# An antibody Fv against a Kaistia repair endonuclease

The binder covered a basic loop and parts of two helices, one with exposed hydrophobic side chains, on the very-short-patch-repair endonuclease from Kaistia. Every structure and effect described here was predicted, and none rests on a binding measurement.

Target sequence, possibly a single domain: MTGSRKSSSNKPVAPLLRQRSHELRQAMSEPEQIIWKHLRAHRFHGLGFRRQVPIAGCVVDFVCHERRLIVEIDGATHGADEAIRRDEARTRRLEAEGYRVVRYWNNDIMTNLDGVLLDLVGVLAQEWTE

Starting Fv: VH: DVQLQESGPSLVKPSQTLSLTCSVTGDSVASGAWSWIRKFPGNRLEYMGYVSDDGDDFYNPSLKSRISITRDTSKNQYYLDLNSVTTEDTATYYCANNALAYWGQGTLVTVSA VL: DIVLTQSPATLSVTPGNSVSLSCRASQSVSPRRHWYQQKSHESPRLLIKFGSILESGIPSRFSGSGSGTDFTLSINSVETEDFGMYFCQQAYDDPYTFGGGTKLEIK

Numbering runs sequentially along each chain, not by an antibody scheme. Each variant was compared with the reference, the best design up to that point.

## The basic loop and its surroundings

The first variant combined heavy-chain Asp53 to Gln and Ala99 to Lys with light-chain Ser30 to Val, and it ranked lower. It could not be placed reliably on the target. Asp53 had hydrogen-bonded to the target's His42, and Ser30 to its Asp114, a bond valine's side chain cannot make. No single swap could be blamed.

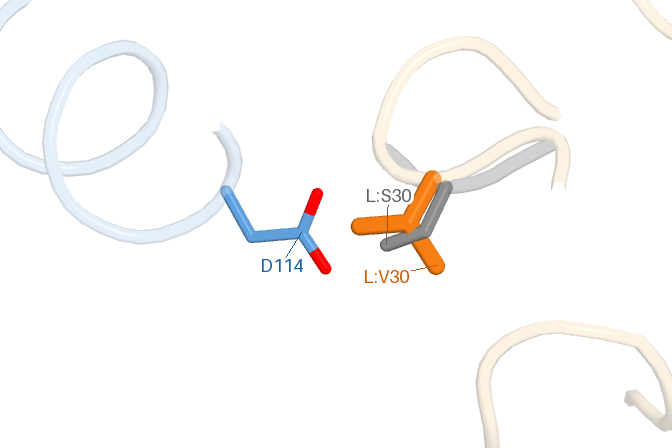
Light-chain Ser30 to Val, overlaid on the earlier pose near Asp114, with the old side chain gray, the new one orange and target residues blue. Dashes in these pictures mark polar contacts in a single prediction; the description keeps to bonds found in a majority of the models.

Heavy-chain Tyr50 to Arg, alone, brought a large predicted loss. The tyrosine had rested on the target's Ala41 and hydrogen-bonded to Arg40 and Arg43. The variant's pose was uncertain, but trading a ring for a positive charge beside two arginines was a plausible cause.

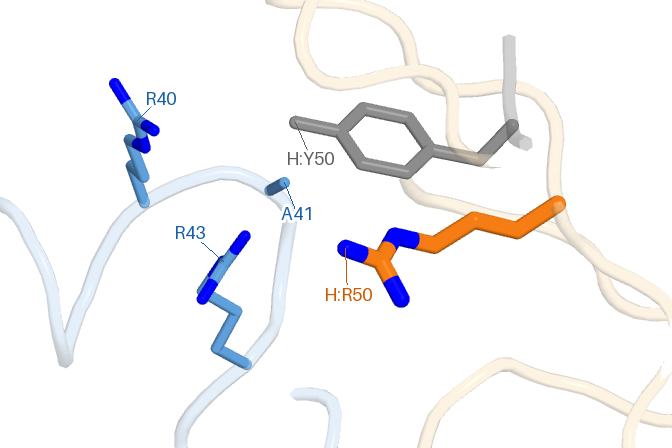
Heavy-chain Tyr50 to Arg, with the target's Arg40, Ala41 and Arg43.

Light-chain Ser30 to Thr, Asp94 to Leu and Tyr96 to Arg together ranked far lower, with no dependable pose. Asp94 had formed salt bridges with the target's Arg40 and Arg43, and Tyr96 had lain against Arg43. Losing the acid may have cost most, though it was not tested separately.

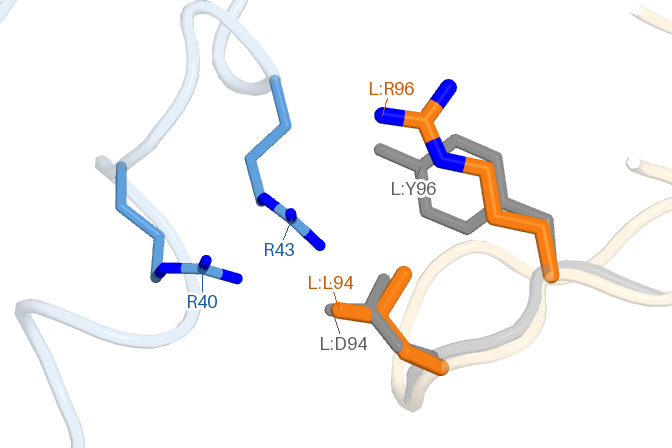
Light-chain Asp94 to Leu and Tyr96 to Arg, overlaid on the earlier pose near the target's Arg40 and Arg43.

## The light chain and the helices

With heavy-chain Ala101 to Gln and light-chain Phe50 to Met, the Fv was predicted to bind more tightly, and both swaps were kept. Where phenylalanine had met the target's Phe44 and His45, methionine reached Leu117 and Val121, a helical patch that plausibly suited its flexible, nonpolar chain. Gln101 only grazed the target's His45 and Gly46, but its share of the gain was unknown.

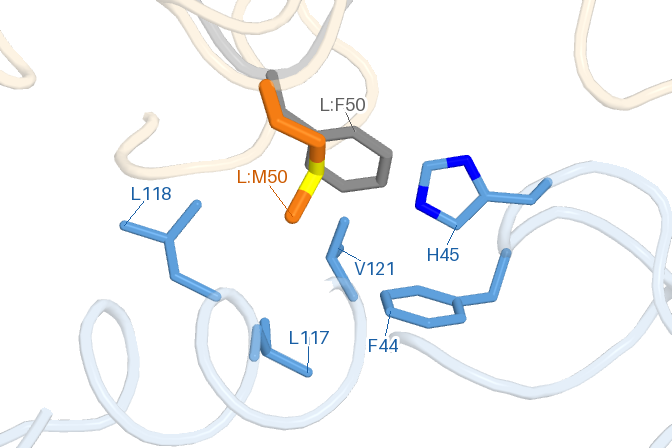
Light-chain Phe50 to Met, with the target's Phe44, His45, Leu117, Leu118 and Val121.

Light-chain Arg32 to Ile was superior by the score and entered the reference. Arginine had lain against the target's Arg43 and bonded to its backbone, whereas isoleucine packed against His38 and Phe44. A compact, uncharged group probably suited this basic, partly aromatic spot, even though light-chain Ser30 lost its bond to the target's Asp114.

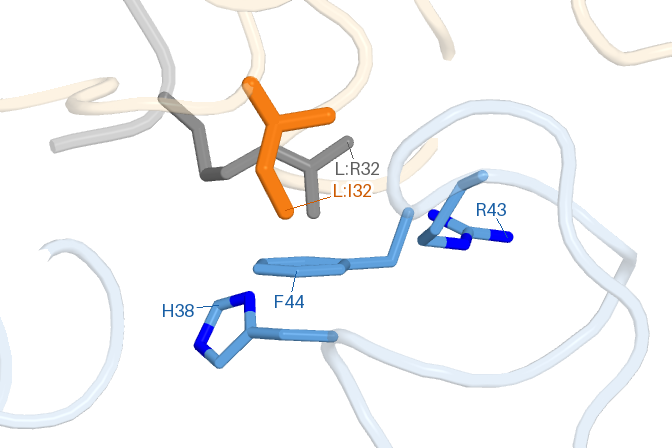
Light-chain Arg32 to Ile, with the target's His38, Arg43 and Phe44.

## Along the loop from Arg40 to Arg43

A variant carrying heavy-chain Asp54 to Gly with light-chain Asp94 to Ala and Tyr96 to Glu was far inferior by the score and yielded no trustworthy pose. Asp54 had touched the target's Trp36 and bonded to the Ala41 backbone. The salt bridges of Asp94 were again forfeited, and a new acid nearby did not rescue the combination.

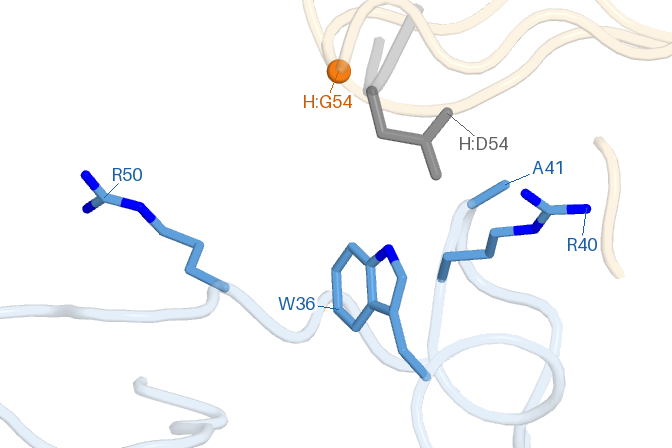
Heavy-chain Asp54 to Gly, with the target's Trp36, Arg40, Ala41 and Arg50.

Heavy-chain Gly32 to Ser left the ranking essentially unchanged and was not kept. Serine hydrogen-bonded to the target's His42, which glycine had only brushed. However, light-chain Tyr92 and Tyr96 lost contacts, perhaps offsetting this and other additions.

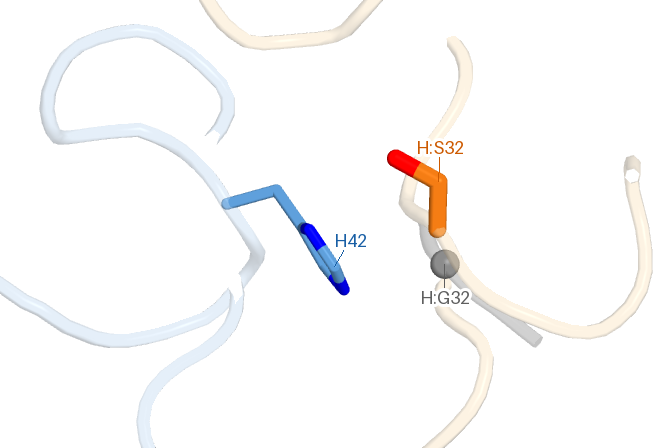
Heavy-chain Gly32 to Ser, with the target's His42.

Pairing heavy-chain Ala99 to Arg with light-chain Tyr92 to Leu produced a large predicted loss and left the pose unresolved. Ala99 had sat lightly against the target's His42 and Gly46, while Tyr92 had packed against His38. Either a bulky cation near the basic loop or removal of the ring could have been responsible.

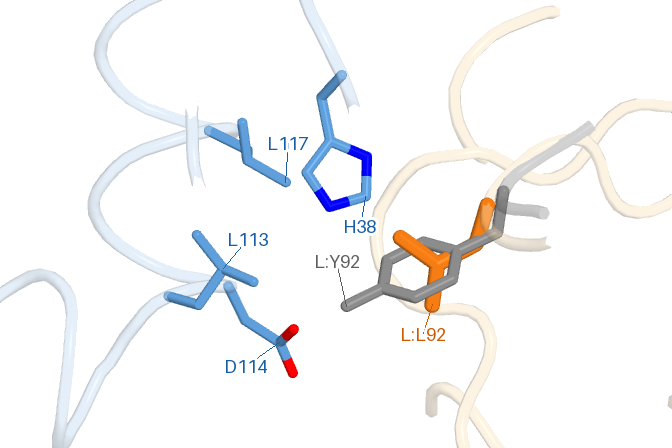
Light-chain Tyr92 to Leu, with the target's His38, Leu113, Asp114 and Leu117.

## His42 and the helix carrying Leu117

Heavy-chain Ala33 to Ser and Asp53 to Ser, with light-chain Pro31 to Val, ranked higher and became the reference. Ala33 had simply touched the target's Ala41; serine added hydrogen bonds to that residue's backbone and to His42 with little extra bulk. Ser53 gave up a salt bridge to the target's Arg50. Val31 packed against the target's Asp114, Leu117 and Leu118, where proline had met Phe44, Leu117 and Val121. The credit could not be divided among the three.

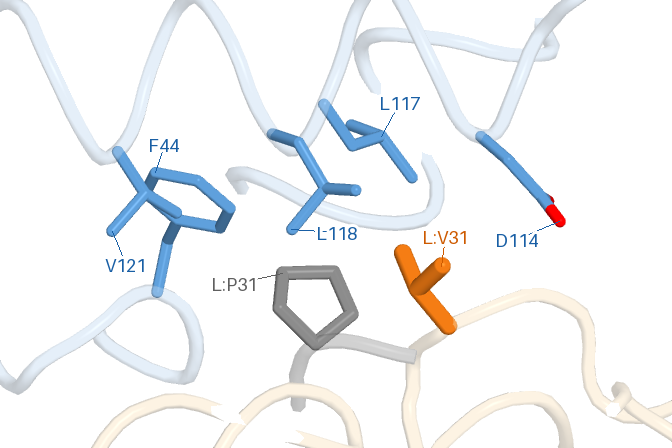
Light-chain Pro31 to Val, with the target's Phe44, Asp114, Leu117, Leu118 and Val121.

After heavy-chain Ser33 to Trp and light-chain Tyr92 to Asn, the Fv was predicted to bind much more weakly. Tryptophan still touched the target's Ala41 and His42 but made none of serine's hydrogen bonds. Asn92 bonded to the target's His38 in place of the ring's packing. Bonds from heavy-chain Ser31 and Tyr50 and light-chain Ser30 also disappeared, suggesting a wider disturbance.

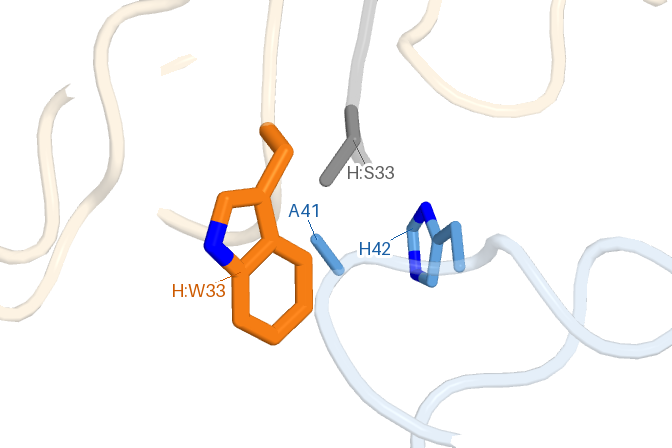
Heavy-chain Ser33 to Trp, with the target's Ala41 and His42.

Heavy-chain Ser31 to His and Ser53 to Gly ranked about level, so the reference stood. Position 31 bonded to the target's His42 through its backbone, which histidine could do equally well. Ser53 had scarcely reached His42, leaving glycine little to lose.

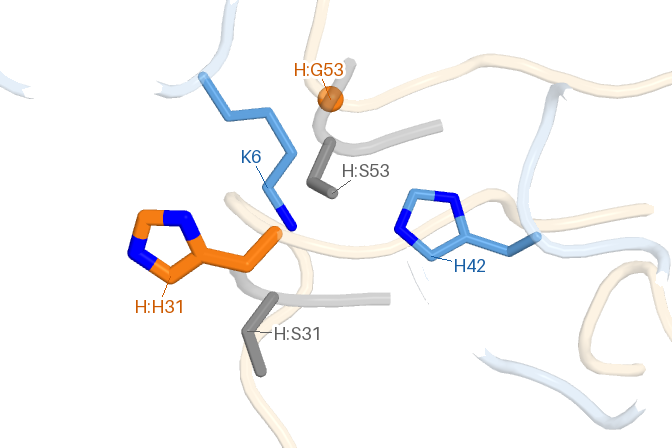
Heavy-chain Ser31 to His and Ser53 to Gly, with the target's Lys6 and His42.

## The arginines and the helical face

Heavy-chain Tyr50 to Phe with light-chain Tyr96 to Arg made no appreciable difference to the score and was set aside. Phenylalanine stayed on the target's Ala41 without the bonds to Arg40 and Arg43, suggesting that the ring mattered more than its hydroxyl. Arg96 was tolerated despite its like charge near Arg43, possibly helped by new contacts elsewhere. That strengthened the suspicion that removing light-chain Asp94 had driven the earlier losses involving it.

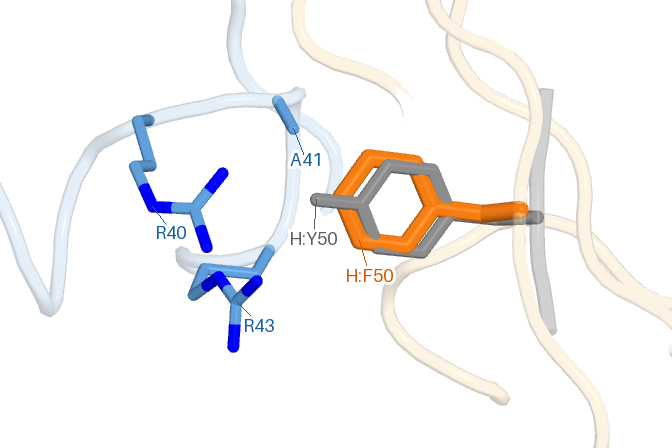
Heavy-chain Tyr50 to Phe, with the target's Arg40, Ala41 and Arg43.

Predicted binding held steady with heavy-chain Asp54 to Thr and light-chain Ile53 to Tyr, and neither was adopted. Threonine dropped a salt bridge to the target's Arg50, while tyrosine extended the contact with Val121 to Ala125. Both effects may have been minor, or they may have cancelled.

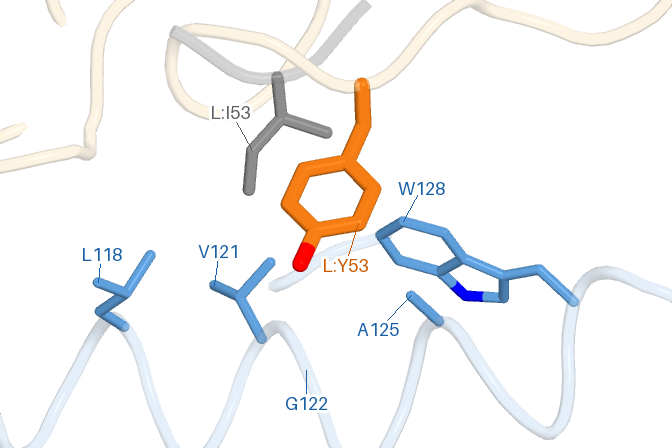
Light-chain Ile53 to Tyr, with the target's Leu118, Val121, Gly122, Ala125 and Trp128.

Light-chain Ile32 to Trp ranked lower and was dropped. In this reference, isoleucine had packed against the target's Leu117. Tryptophan kept that contact, reached His38, Arg43 and Phe44, and hydrogen-bonded to His38. The added contacts did not explain the loss, though crowding was possible.

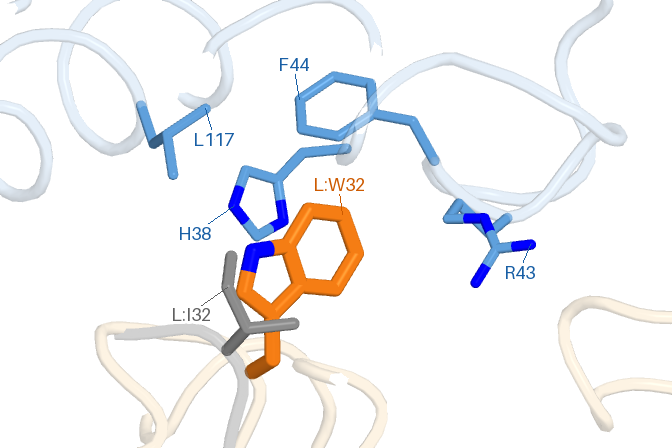
Light-chain Ile32 to Trp, with the target's His38, Arg43, Phe44 and Leu117.

## The whole interface

The best design carried heavy-chain Ser33, Ser53 and Gln101 with light-chain Val31, Ile32 and Met50. It ranked far above the start, and its interface was predicted with confidence.

Final Fv: VH: DVQLQESGPSLVKPSQTLSLTCSVTGDSVASGSWSWIRKFPGNRLEYMGYVSSDGDDFYNPSLKSRISITRDTSKNQYYLDLNSVTTEDTATYYCANNALQYWGQGTLVTVSA VL: DIVLTQSPATLSVTPGNSVSLSCRASQSVSVIRHWYQQKSHESPRLLIKMGSILESGIPSRFSGSGSGTDFTLSINSVETEDFGMYFCQQAYDDPYTFGGGTKLEIK

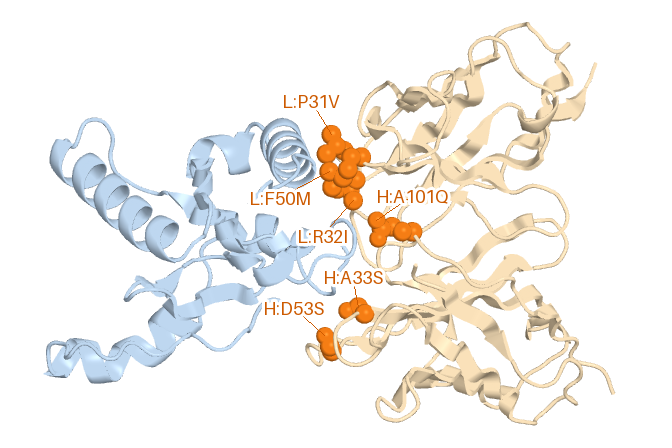
The final complex, with the target pale blue, the binder pale orange and side chains changed from the start as orange spheres.

Against the target's basic residues, the predictions favored acids: light-chain Asp94 facing Arg40 and Arg43, supported by the untested light-chain Asp93 at Lys37 and heavy-chain Asp56 at Arg40. At the target's Ala41 and His42, they favored an aromatic ring at heavy-chain 50 and a small hydrogen-bonding residue at heavy-chain 33. The helical patch around Leu117 and Val121 suited moderately sized nonpolar side chains at light-chain 31, 32 and 50.

The clearest choices to avoid were arginine at heavy-chain 50 and arginine or tryptophan at light-chain 32. Evidence from combined swaps also argued against replacing light-chain Asp94 or Tyr92, placing tryptophan at heavy-chain 33, or putting a long cation at heavy-chain 99.